# Side-chain swaps in a minibinder for bacterial thymidylate kinase

Target, bacterial thymidylate kinase: MSETEGAATPRGAFITMEGGEGGGKSTQARALVARLEAAGVAAIATREPGGSPMAEALREKLLGGLFEPLGPRAEALLFAAARIDHLDEKIKPALAAGTWVVSDRFHDSTRVYQGALGELDPRFLDELERITLAGTRPDLTLILDLPAEVGIARANARRGAAAAADRFERQTLAFHEGLREAFLKIAAAEPERCLIVDASQAPEEVEQAIWDAVTHRLRLPR

Starting binder: MSENEKIVKPLIEEQEKVQALLEKEYENATDPEDKKQWKYIIITLKKLLNIFLKELKKLEAQQ

Structure prediction before any mutation:
Amino acid sequence: MSETEGAATPRGAFITMEGGEGGGKSTQARALVARLEAAGVAAIATREPGGSPMAEALREKLLGGLFEPLGPRAEALLFAAARIDHLDEKIKPALAAGTWVVSDRFHDSTRVYQGALGELDPRFLDELERITLAGTRPDLTLILDLPAEVGIARANARRGAAAAADRFERQTLAFHEGLREAFLKIAAAEPERCLIVDASQAPEEVEQAIWDAVTHRLRLPR
Amino acid sequence: MSENEKIVKPLIEEQEKVQALLEKEYENATDPEDKKQWKYIIITLKKLLNIFLKELKKLEAQQ
């Protein structure tokens, strides 16, 4: 290969963190970005629903439960609308500029929360996903896995007595066990994209496991 | 009608129902900041509808 200069800027890698409540997704997303930046890789952390002004407005109403009575089809559409704005305003521009994106939740959350637990027709969600993502898919998805009871306890402790649980946090233990099971099923079905990370470990051990996964599954730019 | 058209049309129908409900919330809101938030949500859903309509048009052209 005689010349590589003058080629278009390589796309950044798109990494998502998924899992039920209390796995430390936001903490680990920030930690991964810090490690990527220390390695000379431009990176940003973001979250769903959210990441753009319109998607953050939707986040407040979605997590507050305002749309719960409309049913899981309506919720899936609203999450998808937030996702499109997040893709257009933040994720796609970053990736095109060669910046890596680490998102605290993405489309697998809709597959689990609305799909599996809401019992939606898989074809409805598959088509919604195909249309919404339009070829912008995660390169690597890290499933931060731990027992549901432990995750709920951690989420309650971090939130504290003064803050209210959101619409999904206040569901039953059985609901949260179902979330865990559904995320593990996704990982089993898509092993090329997904990796399970044991989130019951100390935060530093989880951080290192994530770094090992990223550096083994993806190529860091020079 | 293709199998994908059979799924995209119900997506459009469901979104139109949600859109109508949001328009009602917007019309009923009296707080200006609350009305602004509802308007943002409605605009965001219209982006999704436009994507569905583009997809349906592509599928019809492929028949």
């Amino acid at each position: 290969m005689s010349e590589t200069e003058g080629a278009a800027t390589p796309r950044g890698a798109f990494i998502t963190m998924e899992g039920g409540e209390g796995g430390g997704k936001s903490t680990q997303a920030r930690a991964l970005v810090a490690r990527l930046e220390a390695a000379g890789v431009a990176a940003i952390a973001t979250r769903e629903p959210g990441g753009s002004p319109m998607a953050e407005a939707l986040r407040e109403k979605l997590l507050g439960g305002l749309f719960e009575p409309l049913g899981p089809r309506a919720e899936a559409l609203l999450f998808a609308a937030a996702r499109i704005d997040h893709l257009d305003e933040k994720i796609k521009p970053a990736l095109a500029a060669g910046t890596w994106v680490v998102s605290d939740r993405f489309h697998d959350s809709t597959r689990v929360y609305q799909g599996a637990l809401g019992e939606l027709d898989p074809r409805f969600l598959d088509e919604l996903e195909r249309i919404t993502l339009a070829g912008t898919r995660p390169d690597l998805t890290l499933i931060l896995d731990l027992p549901a009871e432990v995750g709920i306890a951690r989420a309650n402790a971090r939130r504290g007595a003064a803050a209210a649980a959101d619409r999904f946090e206040r569901q039953t233990l059985a609901f949260h066990e179902g979330l865990r099971e559904a995320f593990l099923k996704i990982a089993a079905a898509e092993p090329e994209r997904c990796l399970i990370v044991d989130a019951s470990q100390a935060p530093e051990e989880v951080e290192q496991a994530i770094w090992d996964a990223v550096t083994h599954r993806l190529r860091l730019p020079r | 009608m293709s199998e994908n058209e059979k799924i995209v049309k119900p997506l459009i129908e469901e979104q139109e129902k949600v859109q109508a409900l949001l328009e009602k919330e917007y019309e009923n809101a009296t707080d200006p900041e609350d009305k602004k938030q509802w308007k943002y949500i409605i605009i965001t859903l219209k982006k999704l509808l436009n994507i569905f309509l583009k997809e349906l048009k592509k599928l019809e052209a492929q028949q």

All structures and outcomes here are computed predictions, plausible but untested by experiment.

## Mutant 1: I41→F

Problem: What does an aromatic ring do at position 41, in the binder's second helix?

Solution: I41→F is predicted to be neutral. The ring keeps isoleucine's contacts with target L58 and K61 and also reaches F67, to no clear advantage. The start remains the working design.

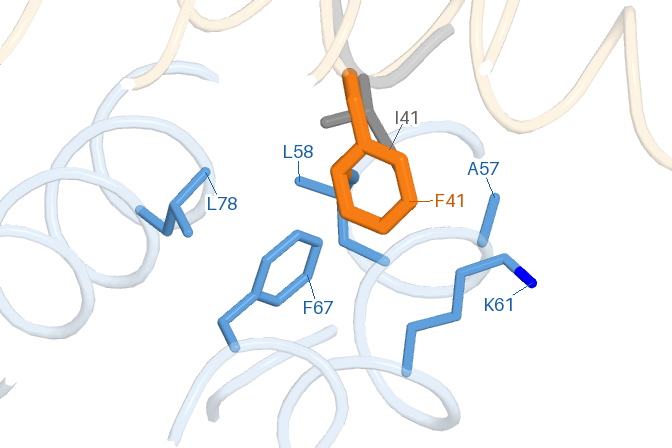
I41→F, with the old side chain gray, the new one orange, and target residues including L58, K61 and F67 blue. Here and below, any dashes link polar atoms that lie close in one sampled model; the description keeps to bonds found in a majority of the models.

## Mutant 2: L11→R

Problem: Can arginine replace leucine in the binder's first helix?

Solution: L11→R makes a far poorer predicted binder. Leucine rests against target F124, E127 and L128, whereas the mutant cannot be placed reliably. This largely greasy patch probably resists burying a charge, even with a glutamate nearby.

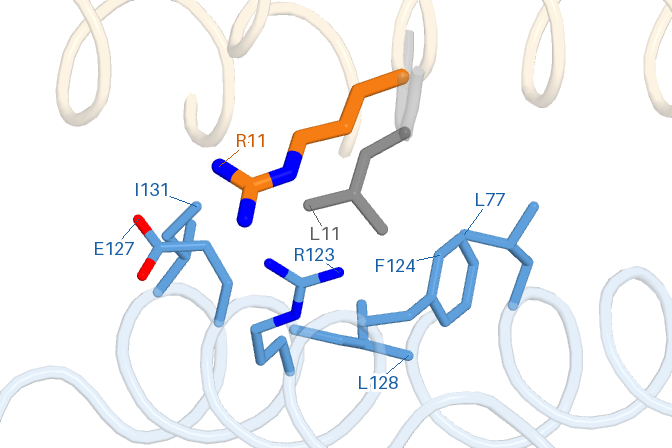
L11→R, overlaid on the working design's pose near target F124, E127 and L128.

## Mutant 3: I43→W + L48→V

Problem: What if one second-helix side chain grows while another shrinks?

Solution: With I43→W + L48→V, predicted affinity is essentially unchanged, and neither swap is kept. Binder I43 only grazes target M54, and tryptophan finds no lasting partner. Valine at 48 loses target L77 but retains A81 and I84, which apparently suffices.

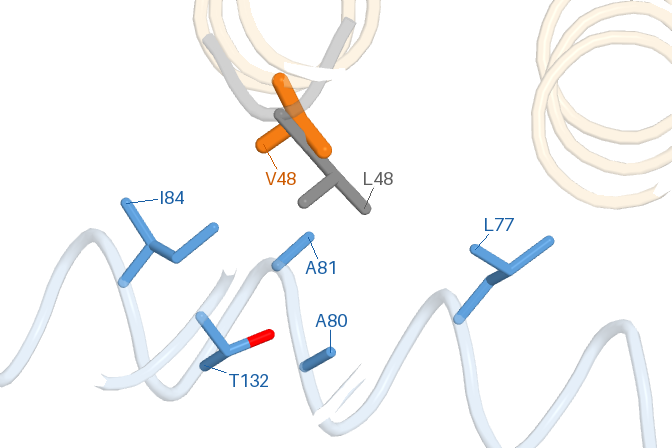
L48→V beside target L77, A81 and I84.

## Mutant 4: D34→N + I41→H + K47→I

Problem: How does the second helix respond to losing two charges and gaining a histidine?

Solution: Computed binding goes down sharply with D34→N + I41→H + K47→I. The swaps remove the charges behind two salt bridges, binder D34 to target K61 and binder K47 to target D85, and put a polar ring where I41 meets target L58. No dependable pose emerges, and any of the three could be responsible.

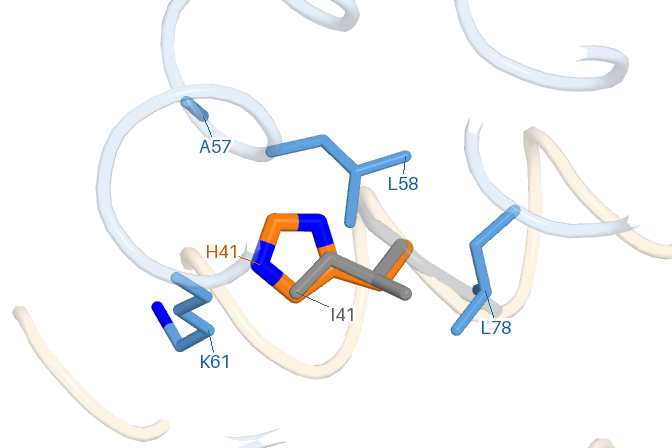
I41→H near target A57, L58 and K61.

## Mutant 5: I7→T + E14→R + L22→I

Problem: What comes of a charge reversal between two milder first-helix swaps?

Solution: I7→T + E14→R + L22→I is computed to be highly unfavorable, leaving the binder's placement uncertain. In the working design, I7 touches target R123 and E127, L22 touches target F67, and E14 pairs with target R73. Arginine could turn that last attraction into repulsion, though its effect is not isolated.

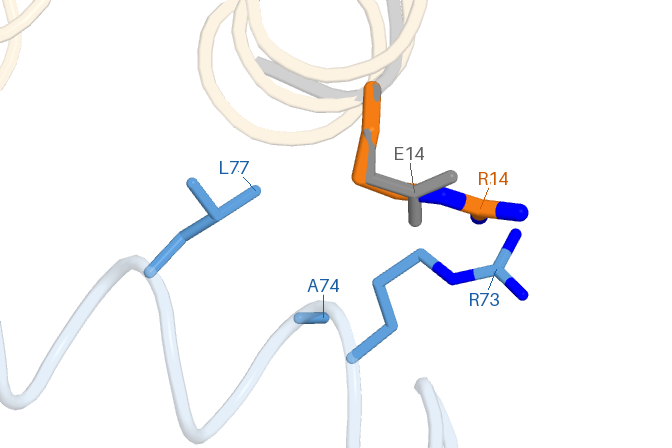
E14→R alongside target R73, A74 and L77.

## Mutant 6: N4→E + E14→L + F52→I

Problem: Do aliphatic side chains suit binder positions 14 and 52, with an acid at 4?

Solution: Predicted affinity is much lower for N4→E + E14→L + F52→I. With no trustworthy pose, only the old contacts offer clues. Leucine cannot form the salt bridge to target R73, isoleucine may underfill the space among target L77, L128 and I131, and the new acid might repel target E127.

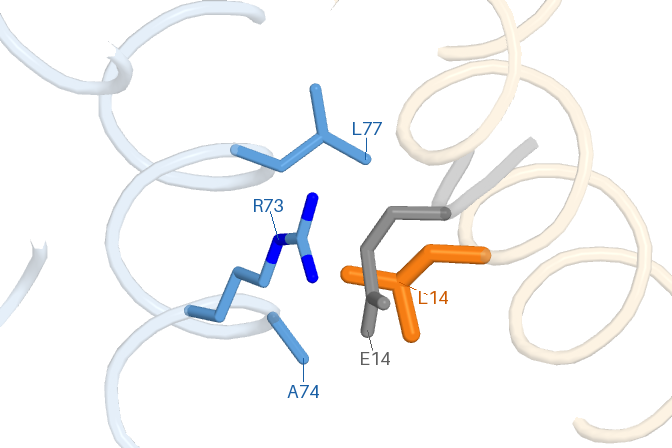
E14→L near target R73, A74 and L77.

## Mutant 7: Q37→D + K47→S

Problem: Can shorter polar side chains serve on the second helix?

Solution: Q37→D + K47→S is predicted to be deleterious. Binder position 37 trades a hydrogen bond to target K61 for contact with A57, while serine at 47 gives up the salt bridge to target D85. Both replacements may be too short to reach the old partners.

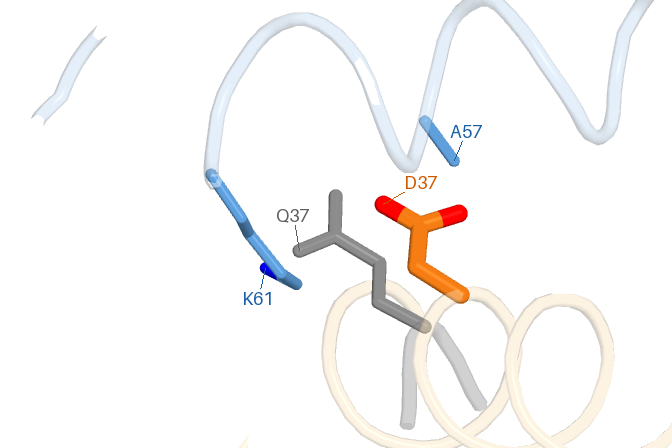
Q37→D with target A57 and K61.

## Mutant 8: P10→W + E14→V

Problem: What happens when the first helix becomes more hydrophobic?

Solution: P10→W + E14→V gives a poorer predicted binder. Proline only brushes target R73, while tryptophan lies against R73, D121 and F124. Valine still touches target R73 and L77 but forms no salt bridge, a loss that may outweigh the added packing.

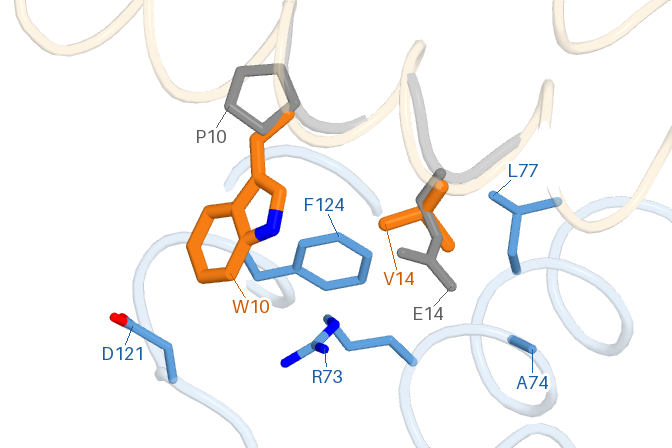
P10→W + E14→V among target R73, L77, D121 and F124.

## Mutant 9: L48→F + E55→W

Problem: How do two aromatic rings fare late in the second helix?

Solution: Computed binding goes down with L48→F + E55→W. Phenylalanine exchanges target L77 for A80, and tryptophan leans on target E127, R130 and I131 without glutamate's salt bridge to R130. Binder V8 and L11 also lose target E127, so the bulk may disturb the neighboring helix's fit.

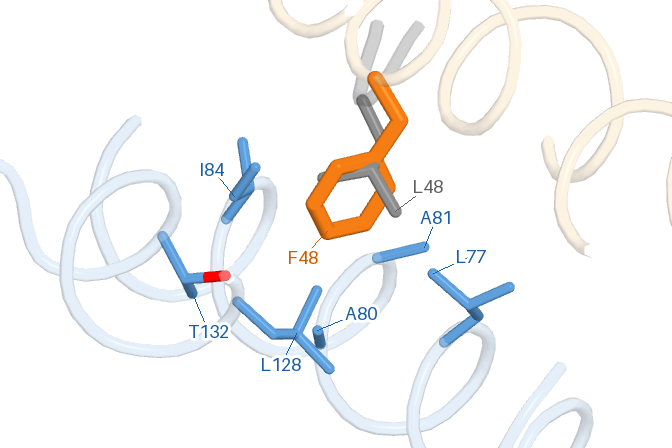
L48→F near target L77, A80, A81 and I84.

## Mutant 10: I7→E + Q15→I + E55→M

Problem: What if binder position 7 turns acidic while 15 and 55 turn nonpolar?

Solution: I7→E + Q15→I + E55→M is predicted to be strongly deleterious, and no convincing bound arrangement appears. Binder Q15 has little contact to lose. Likelier causes are an acid replacing the isoleucine beside target E127, or methionine's inability to pair with target R130.

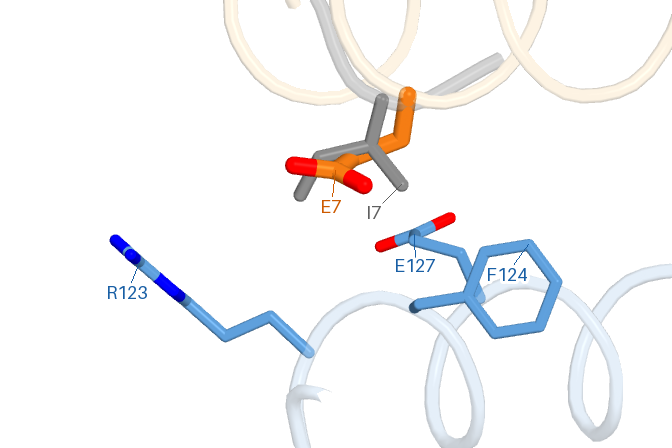
I7→E beside target R123, F124 and E127.

## Mutant 11: L21→Y

Problem: Does tyrosine suit position 21, late in the first helix?

Solution: L21→Y is a better predicted binder and becomes the working design. Leucine touches target L70, while tyrosine spans both L70 and F67. The longer aromatic side chain probably covers this hydrophobic patch more fully.

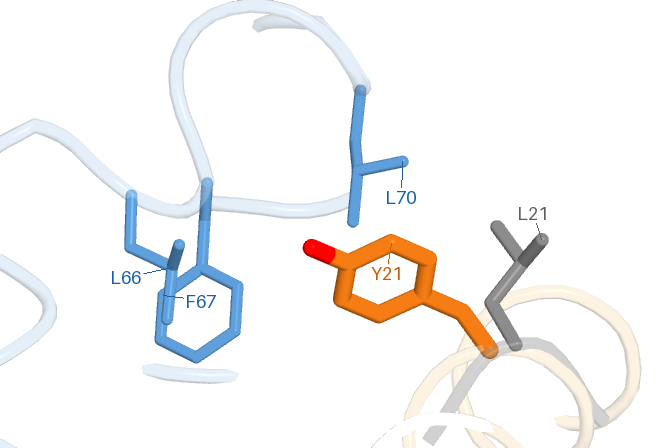
L21→Y next to target L66, F67 and L70.

## Mutant 12: E14→V + Y21→F

Problem: What follows from removing that tyrosine's hydroxyl along with the charge at binder position 14?

Solution: E14→V + Y21→F is computed to be unfavorable. Phenylalanine keeps target F67 and L70 and adds L66, but valine forfeits the salt bridge to target R73. As in mutant 8, E14→V is the likelier cause, though neither mutant tests it alone.

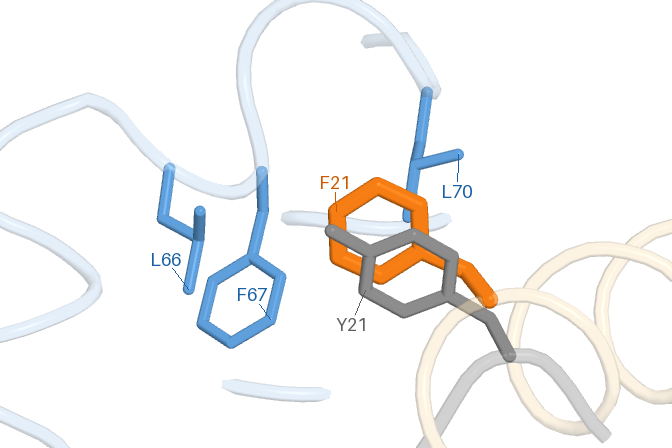
Y21→F with target L66, F67 and L70.

## Mutant 13: N4→R + Y40→D + L45→F

Problem: How do two new charges combine with a ring midway along the second helix?

Solution: Predicted affinity is much higher with N4→R + Y40→D + L45→F, and all three enter the working design. Arginine turns a simple contact with target E127 into a salt bridge, despite the nearby positive R130. Phenylalanine settles against target L77, L78 and A81, which leucine only skims in the previous working design, while aspartate largely gives up target M54. The new bridge and fuller packing may both contribute.

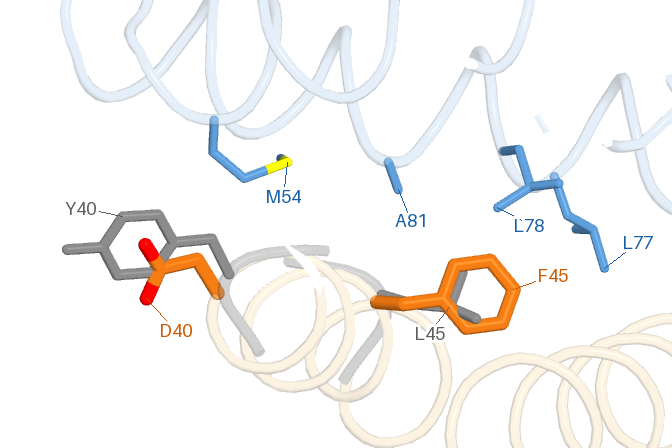
Y40→D + L45→F with target M54, L77, L78 and A81.

## Mutant 14: E14→M + Y21→F + F45→Q

Problem: What if the first helix loses polarity and the second gains it?

Solution: E14→M + Y21→F + F45→Q lowers predicted affinity. Glutamine hydrogen-bonds to the backbone of target L77 and still touches L78, but loses A81. Binder position 21 keeps its partners, and methionine adds target A74. E14 has no salt bridge in this working design, so losing the ring at 45 is a plausible cause.

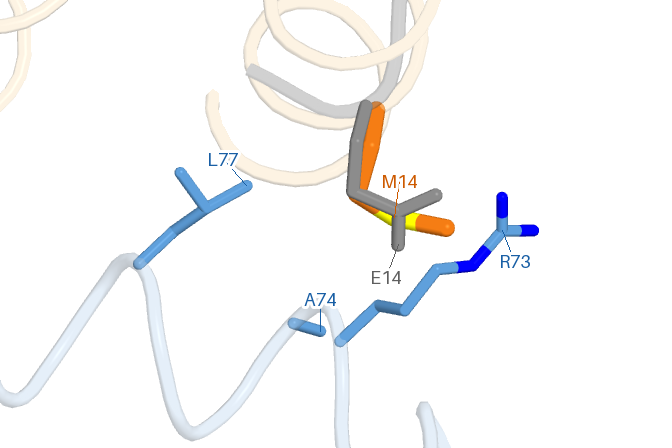
E14→M beside target R73, A74 and L77.

## Mutant 15: E55→D

Problem: Does the length of the acid at binder position 55 matter?

Solution: E55→D is predicted to be deleterious. Aspartate preserves the salt bridge to target R130 and the contact with I131, but sits close to the negative E127. Binder L11 also loses target E127 and L128, suggesting that repulsion or a shifted fit is responsible.

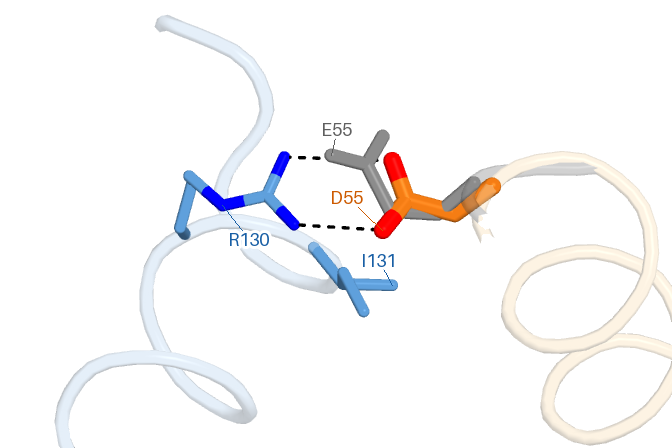
E55→D near target R130 and I131.

## Mutant 16: F45→Y + I51→V

Problem: What do two conservative second-helix swaps change?

Solution: Computed binding holds about level with F45→Y + I51→V, so the working design stands. Tyrosine retains target L77 and L78 but not A81, and valine, like isoleucine, touches target I131. Enough hydrophobic contact seems to survive.

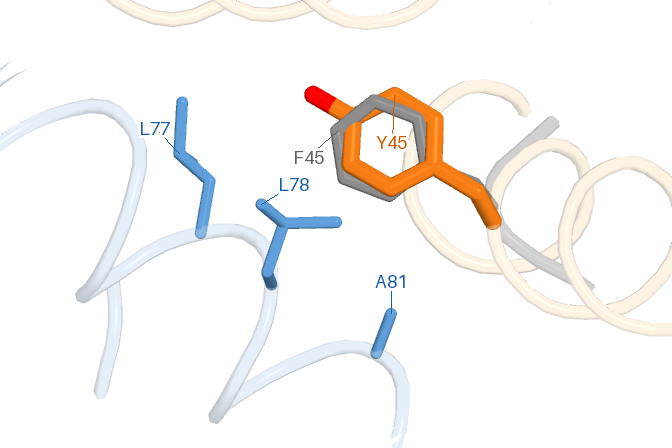
F45→Y alongside target L77, L78 and A81.

## Mutant 17: P10→L + T44→I

Problem: How does a new branched hydrophobic side chain on each helix fare?

Solution: P10→L + T44→I is computed to be favorable, and both join the working design. Leucine packs against target R73 and F124, where proline scarcely reaches. Isoleucine keeps threonine's contacts with target M54 and D85 and adds L58. Binder E14 also regains its salt bridge to target R73, though neither swap can be credited separately.

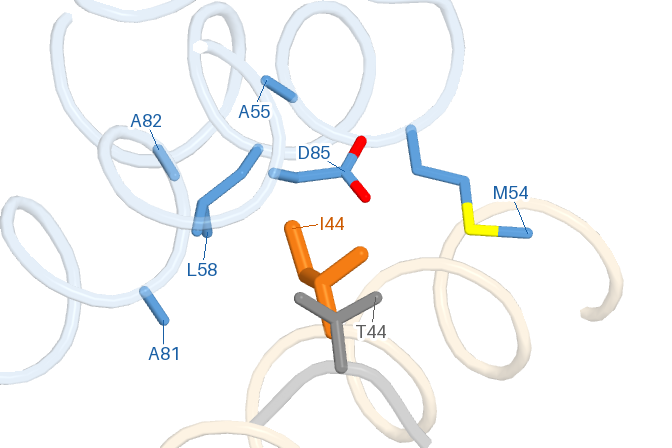
T44→I among target M54, L58 and D85.

## The final design

Mutant 17 is the best overall and a far better predicted binder than the start. It carries N4→R + P10→L + L21→Y + Y40→D + T44→I + L45→F.

Final binder: MSEREKIVKLLIEEQEKVQAYLEKEYENATDPEDKKQWKDIIIIFKKLLNIFLKELKKLEAQQ

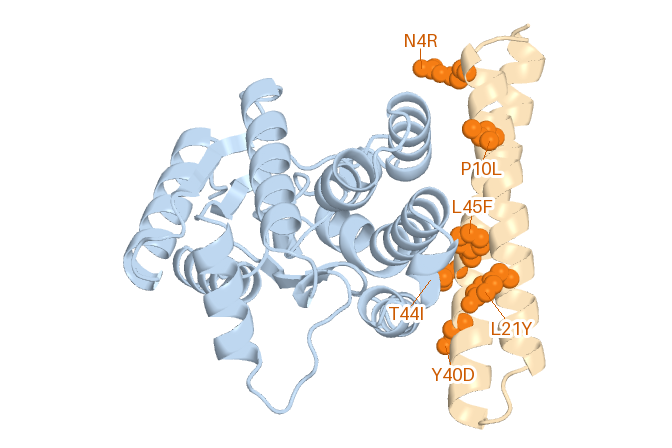
The final complex, with the target pale blue, the binder pale orange, and side chains that differ from the start as orange spheres.

## What this target wants

The predictions favor a hydrophobic face spanning both binder helices. Aromatic side chains suit binder positions 21 and 38 near target F67, and 45 and 52 near target L77. Aliphatic ones suit 10 and 11 beside target F124, and 41 and 44 beside target L58. Among the adopted swaps, only L21→Y is tested alone.

They also favor complementary charges around that face: binder R4, E14, D34, K47 and E55 pair with target E127, R73, K61, D85 and R130, respectively.

The modelled results argue against arginine at binder position 11 and a shorter acid at 55. Less directly, the combined swaps warn against histidine at 41, glutamine at 45, and trading salt bridges for extra hydrophobic contact.